The target is the bacterial sulfurtransferase complex subunit TusD: MIFSLAVYGAPYSSQASDSAYRFAAAALAGGHSIYRLFFYADGVHNATRLAAPPQDELDLPQRWRTLIQAHKIDSVVCIAAALRRGIINREEAERYERDADNLAPGFEISGLGQLVDAAVHSDRLVTFGD

The starting binder is a nanobody, numbered sequentially along its chain: QLQLVESGGGLVQPGGSLRLSCEASGFTLRNYQSGWYRQAPGKQRELVAFILEGGFIIYADSVKGRFTISRDNAKNTVYLQMNSLRPEDTAIYYCATLRRIPSYPDKKHMYWGKGTPVTVSS

The predicted pose of the binder on its target:
């Protein structure tokens, strides 16, 4: 079965991102595939390379990066939600005259059209929100 | 035969409101992902609002807080309530639904209505 996941929760303020991660890992272990991960609203915070949780907490952004890289998952962060929340890549940092960029490797910034595209090309689109 | 019929478009002043309707026939809208796109002259068709699997709703950033999508299952109709309209909202508005192709159940296609024009001007 081909899944896509929409993730609306930040890694530190809700269970949505952790639930999405566990679903993705279980689906892949069960021989299913993931067409796209789409991070929207506060879910865009999963895609920063700068989050530093306390050592006794799960580093969920790092677990996302590891899973994405191991399975070469297409992972998209909504551009409007990301820029509004300070998640930015090099190209957008230059465009908005910012002196830093923080989008983690393996994530791309794109529009809401990529979420509907995921719905078109997946058997199921599963949403994880607050 | 499967059809999507839009209505409710027209001419409205800036700051005004319109309610678009899209009535489906030949299938049950509740079972499908559906929503609204728009196309202004000379521009590409763009997402406005969409009801995804599980009833999850997304809005384009440019309409968030002003537009509301809803669905009435008894009438097999999806609505777009458009408030605080601006001249840049002028476009042809299309109802769309995501459906599996009957002959190829592993594939999905976006199915479109004919569109209803909306003009926002003084």
């Amino acid at each position: 079965m081909i899944f896509s996941l929409a993730v609306y929760g930040a890694p530190y303020s809700s269970q949505a991102s952790d639930s999405a991660y566990r679903f993705a890992a279980a689906a892949l272990a069960g021989g299913h595939s993931i067409y796209r991960l789409f991070f929207y609203a506060d879910g865009v915070h999963n895609a920063t390379r700068l989050a530093a949780p306390p050592q006794d907490e799960l580093d969920l952004p790092q677990r996302w990066r590891t899973l994405i890289q191991a399975h070469k998952i297409d992972s998209v962060v909504c551009i409007a939600a990301a820029l509004r929340r300070g998640i930015i890549n090099r190209e957008e940092a230059e465009r908005y005259e910012r002196d830093a960029d923080n989008l983690a490797p393996g994530f791309e910034i794109s529009g809401l059209g990529q979420l509907v595209d995921a719905a078109v090309h997946s058997d199921r689109l599963v949403t994880f929100g607050d | 035969q499967l059809q999507l019929v839009e209505s409710g478009g027209g001419l409205v002043q800036p700051g005004g409101s319109l309610r678009l309707s899209c009535e489906a026939s030949g299938f049950t809208l509740r079972n499908y992902q559906s929503g609204w796109y728009r196309q202004a002259p000379g521009k590409q068709r763009e997402l406005v609002a969409f009801i995804l699997e599980g009833g999850f709703i997304i809005y384009a950033d440019s309409v968030k807080g002003r537009f509301t999508i809803s669905r009435d299952n008894a009438k097999n109709t999806v609505y777009l309530q458009m408030n605080s309209l601006r001249p840049e909202d002028t476009a042809i508005y299309y109802c769309a639904t995501l459906r599996r192709i009957p002959s190829y159940p592993d594939k999905k296609h976006m199915y479109w209505g004919k569109g209803t024009p909306v003009t926002v001007s003084s």

All structures and binding effects described here are computed predictions, and none has been measured.

## Candidate 1

Is a binder with tyrosine in place of Leu52 and lysine in place of Leu98 an improvement over the starting design, our baseline? No, it is predicted to be a large step backward. Leu52 in CDR2 rests against the target's Leu115 and Leu125, and Leu98 in CDR3 against its Ala119 and Val120. A bulky ring or a charge could disturb this nonpolar packing.

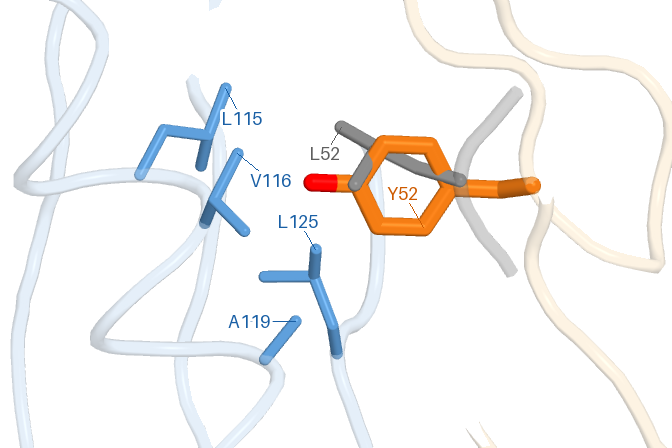
Tyrosine (orange) in place of Leu52 (gray), overlaid on the baseline pose, with target Leu115, Val116, Ala119 and Leu125 in blue. These views use one predicted model apiece and draw its polar contacts as dashes; only those that persist from model to model count as bonds in the text.

## Candidate 2

Is a binder with alanine in place of Glu53 expected to bind less well than the baseline? Yes, its predicted binding is far weaker. This CDR2 glutamate forms a salt bridge with target Arg124 and a hydrogen bond to the backbone of target Leu125. Alanine's methyl group can do neither, and no reliable binding pose emerges.

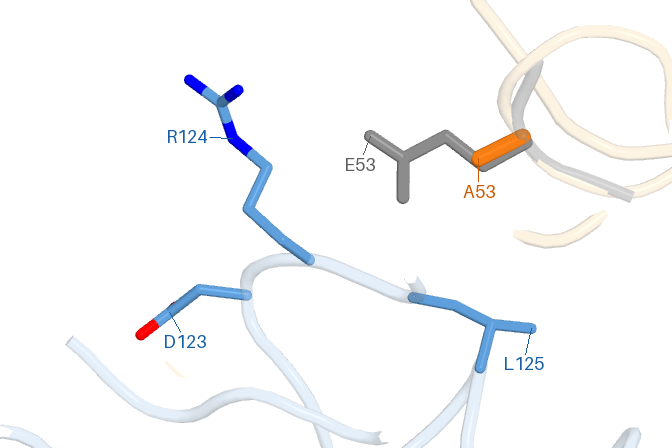
Alanine in place of Glu53, beside target Asp123, Arg124 and Leu125.

## Candidate 3

Would a binder with tryptophan in place of Lys108 outcompete the baseline? No, it is predicted to lose heavily. From CDR3, Lys108 lies against target Val120 and hydrogen-bonds to the target backbone at Ala119 and Ser122. A flexible chain tipped with an amine suits backbone carbonyls, which a rigid ring probably cannot reach in the same way.

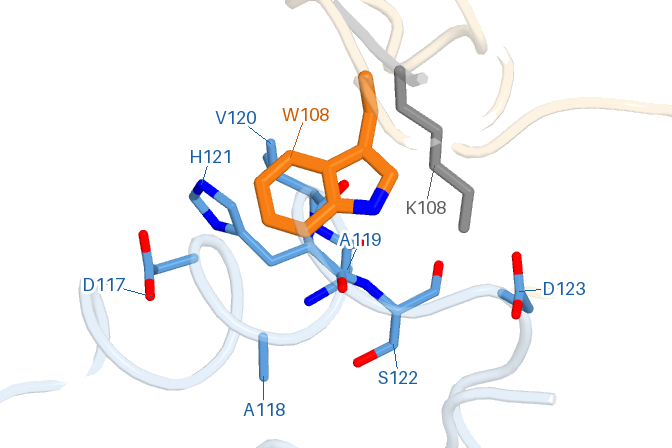
Tryptophan in place of Lys108, overlaid on the baseline pose near target Asp117 through Asp123.

## Candidate 4

If we put glycine in place of Met110, do we lose affinity? Yes, predicted affinity falls sharply. Met110 only grazes the target's Val116 and Val120, so its contacts hardly explain the drop. Glycine's flexibility may unsettle CDR3.

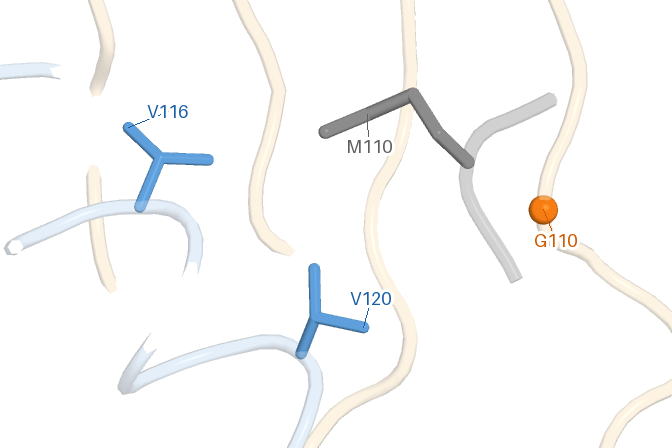
Glycine in place of Met110, overlaid on the baseline pose near target Val116 and Val120.

## Candidate 5

Does isoleucine in place of Phe56 compromise binding? Yes, modelled binding is weaker than the baseline's. The ring of this CDR2 residue leans on target Tyr8 and Thr127. The candidate's pose is uncertain, but the smaller, branched isoleucine may cover that surface less well.

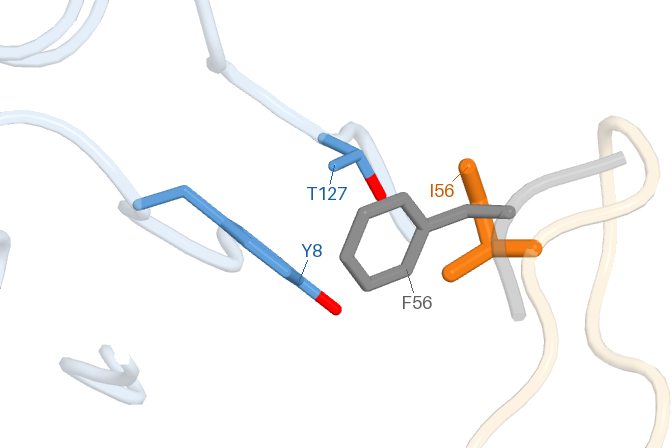
Isoleucine in place of Phe56, with target Tyr8 and Thr127.

## Candidate 6

Is aspartate in place of Leu98 an improvement over the baseline? No, the prediction is a step backward. Leucine's partners, target Ala119 and Val120, offer nothing to offset a charge. The likely cost is stripping water from aspartate, though there is no dependable pose to inspect.

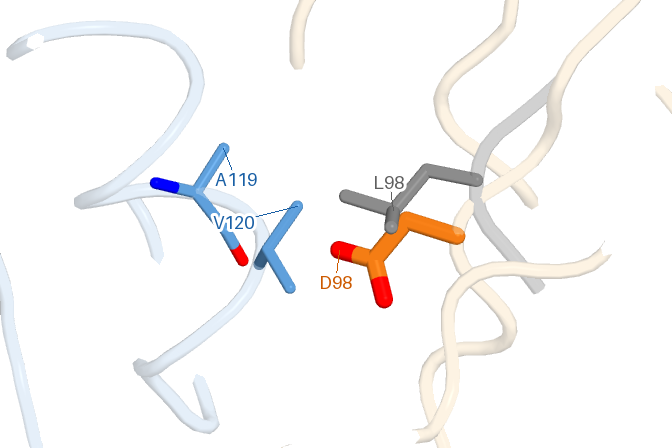
Aspartate in place of Leu98, with target Ala119 and Val120.

## Candidate 7

Is a binder with tyrosine in place of Gln33 and alanine in place of Lys108 expected to bind less well than the baseline? Yes, its modelled binding is much weaker. Gln33 in CDR1 merely brushes target Ala119. Alanine cannot supply lysine's hydrogen bonds to the target backbone, which may be explanation enough, but the larger tyrosine could also contribute.

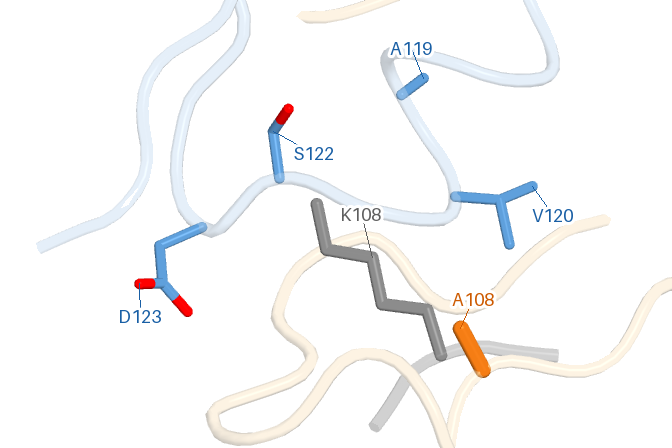
Alanine in place of Lys108, with target Ala119, Val120, Ser122 and Asp123.

## Candidate 8

Would a binder with serine in place of Gln33 and isoleucine in place of Leu52 outcompete the baseline? No, it is expected to lose by a wide margin. Isoleucine branches closer to the backbone than leucine and may fit target Leu115 and Leu125 poorly. Its effect cannot be separated from that of shortening binder residue 33.

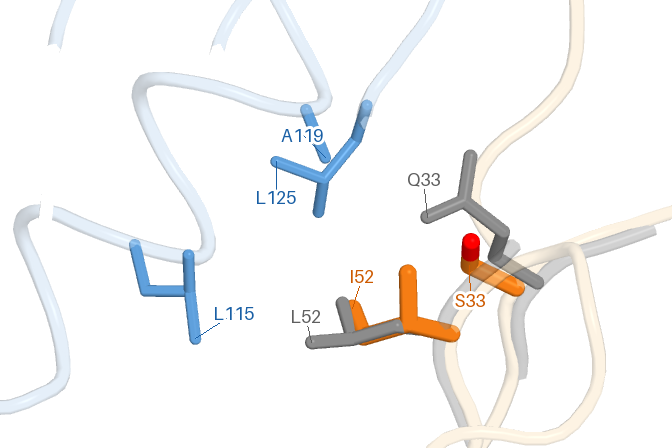
Isoleucine in place of Leu52 and serine in place of Gln33, with target Leu115, Ala119 and Leu125.

## Candidate 9

If we put leucine in place of Lys108, do we lose affinity? Yes, computed affinity drops steeply. Leucine could in principle pack against target Val120, but its side chain cannot donate hydrogen bonds. Together with the tryptophan result, this suggests that lysine's amine matters more than nonpolar bulk.

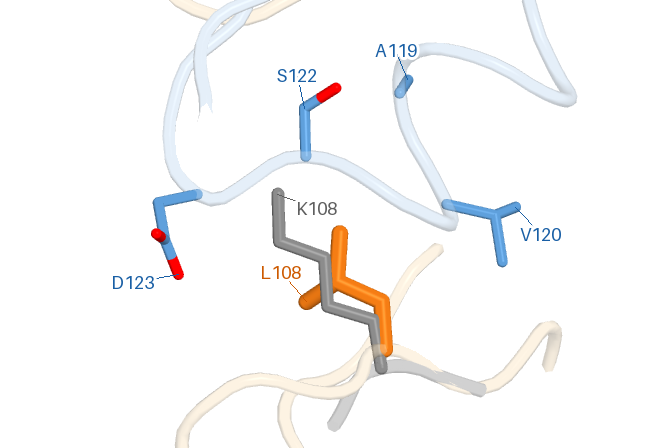
Leucine in place of Lys108, overlaid on the baseline pose near target Ala119, Val120, Ser122 and Asp123.

## Candidate 10

Does leucine in place of Ile58, with alanine in place of Tyr59, compromise binding? Yes, predicted binding suffers badly. In CDR2, Ile58 sits against target Leu115, while Tyr59 skims target Tyr40 and Leu112. Altered branching, loss of the ring or both may be responsible.

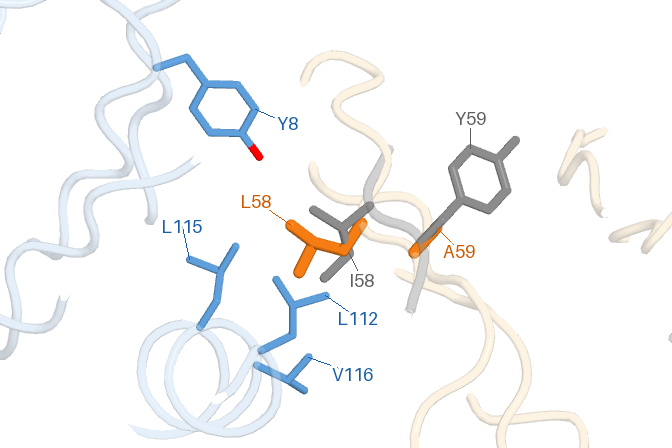
Leucine in place of Ile58 and alanine in place of Tyr59, overlaid on the baseline pose near target Tyr8, Leu112, Leu115 and Val116.

## Candidate 11

Is isoleucine in place of Leu98 an improvement over the baseline? Yes, a large improvement is predicted, and this candidate becomes the baseline. Isoleucine meets the same target residues, Ala119 and Val120, so its shape may simply fit that helix better while keeping the nonpolar character that aspartate and lysine lack.

Nearby hydrogen bonds also shift. The binder's Lys108 trades the backbone of target Ala119 for that of Asp123, and the binder's Arg100 gives up its own bond to the Asp123 backbone.

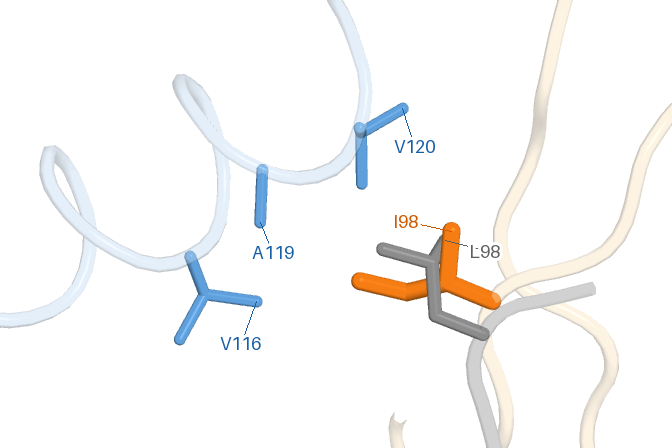
Isoleucine in place of Leu98, with target Val116, Ala119 and Val120.

## Candidate 12

Is a binder with serine in place of Tyr59 and isoleucine in place of Lys108 expected to bind less well than the new baseline? Yes, predicted binding falls far short. In the baseline, Lys108 touches target Val120 and bonds to the target backbone at Ser122 and Asp123. Losing its amine is again a likely cause, although Tyr59's light contacts may matter too.

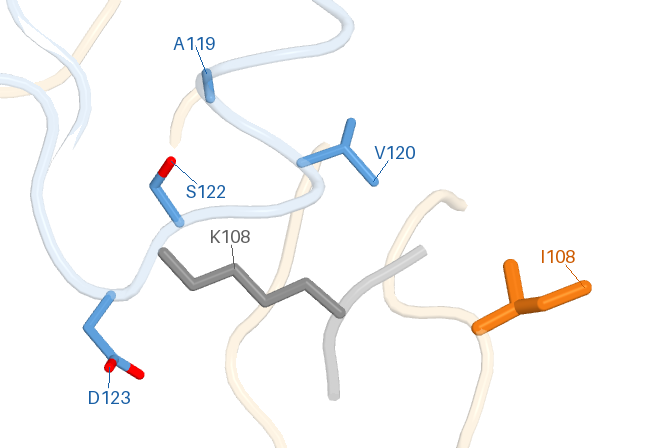
Isoleucine in place of Lys108, overlaid on the baseline pose near target Ala119, Val120, Ser122 and Asp123.

## Candidate 13

Would a binder with glycine in place of Leu52 and asparagine in place of Ile58 outcompete the baseline? No, it is predicted to trail far behind. Together, the original side chains cover target Leu112, Leu115 and Leu125. Removing one and making the other polar probably leaves this oily patch poorly matched.

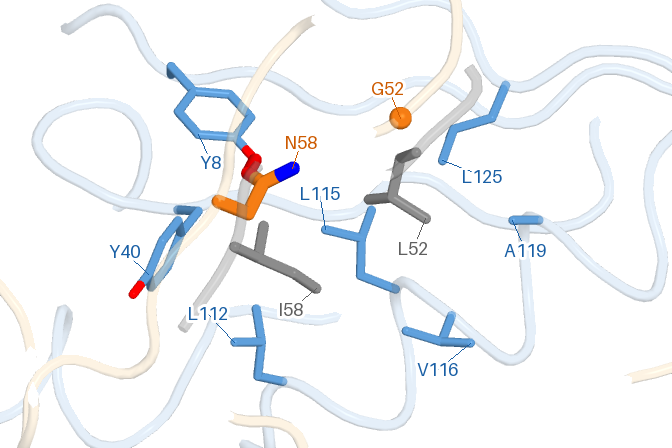
Asparagine in place of Ile58 and glycine in place of Leu52, with target residues including Leu112, Leu115 and Leu125.

## Candidate 14

If we put serine in place of Glu53, do we lose affinity? Yes, modelled affinity falls greatly. Serine keeps the hydrogen bond to target Leu125's backbone, but loses the packing there and both the packing and salt bridge with target Arg124. Elsewhere, binder Asp61 loses a salt bridge to target Arg84, while binder Lys64 gains a hydrogen bond to target Tyr40. As with alanine, glutamate's charge and reach seem to be what is missing.

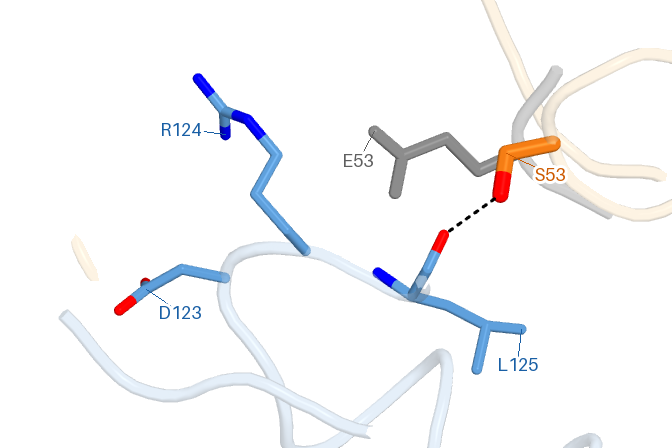
Serine in place of Glu53, beside target Asp123, Arg124 and Leu125.

## Candidate 15

Does tryptophan in place of Gln33 compromise binding? Yes, severely, according to the prediction. Glutamine makes only glancing contact with target Ala119 and Leu125. A large ring might crowd this spot, but the candidate cannot be placed reliably enough to tell.

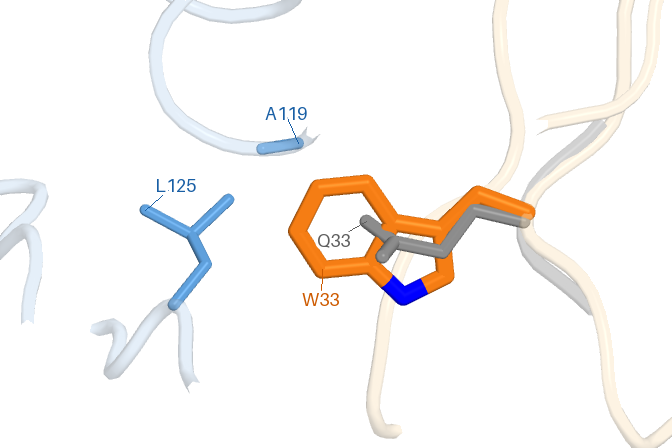
Tryptophan in place of Gln33, overlaid on the baseline pose near target Ala119 and Leu125.

## Candidate 16

Is a binder with lysine in place of Tyr32 and arginine in place of His109 an improvement over the baseline? Yes, it is a predicted improvement, and both mutations are kept. Before and after, position 32 in CDR1 has no lasting contact with the target, and position 109 in CDR3 only brushes target Val120. The contacts do not explain the gain, and neither mutation can be credited alone.

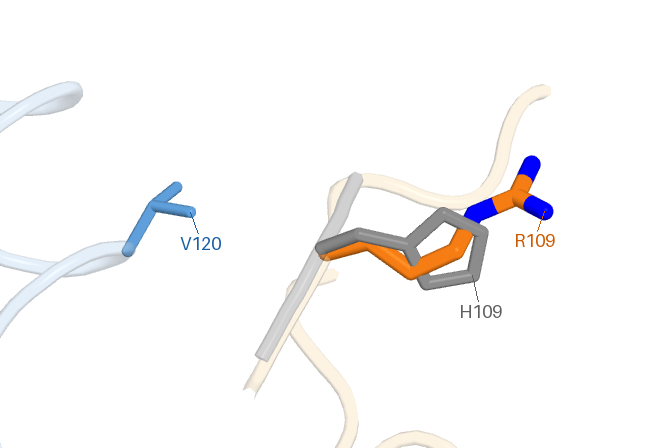
Arginine in place of His109, near target Val120.

## What TusD asks of a binder

The best design overall carries Lys32, Ile98 and Arg109, and is predicted to bind far better than the starting nanobody, with a confidently modelled interface: QLQLVESGGGLVQPGGSLRLSCEASGFTLRNKQSGWYRQAPGKQRELVAFILEGGFIIYADSVKGRFTISRDNAKNTVYLQMNSLRPEDTAIYYCATIRRIPSYPDKKRMYWGKGTPVTVSS

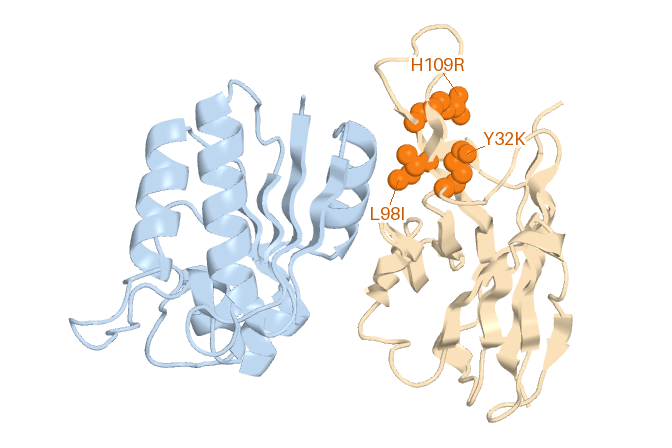
The final complex, with the target pale blue, the binder pale orange and the side chains that differ from the start as orange spheres.

The predictions favor a closely fitted nonpolar core. The binder's Ile98, preferred over leucine, meets target Ala119 and Val120. Its Leu52 and Ile58 share target Leu115, its Leu47 and Phe50 share target Val116, and its Phe56, preferred over isoleucine, rests on target Thr127.

Around that core, they favor charged side chains with specific partners: Glu53 for target Arg124, and Lys108 for the target backbone at Ser122 and Asp123. Binder Asp61 also pairs with target Arg84, although, like Leu47 and Phe50, it is untested by mutation.

They argue against charge at binder position 98, short neutral residues at 53, nonpolar replacements at 108, tryptophan at 33 and glycine at 110. Mutations at 52, 58 and 59 also look risky, though that evidence comes only from paired changes.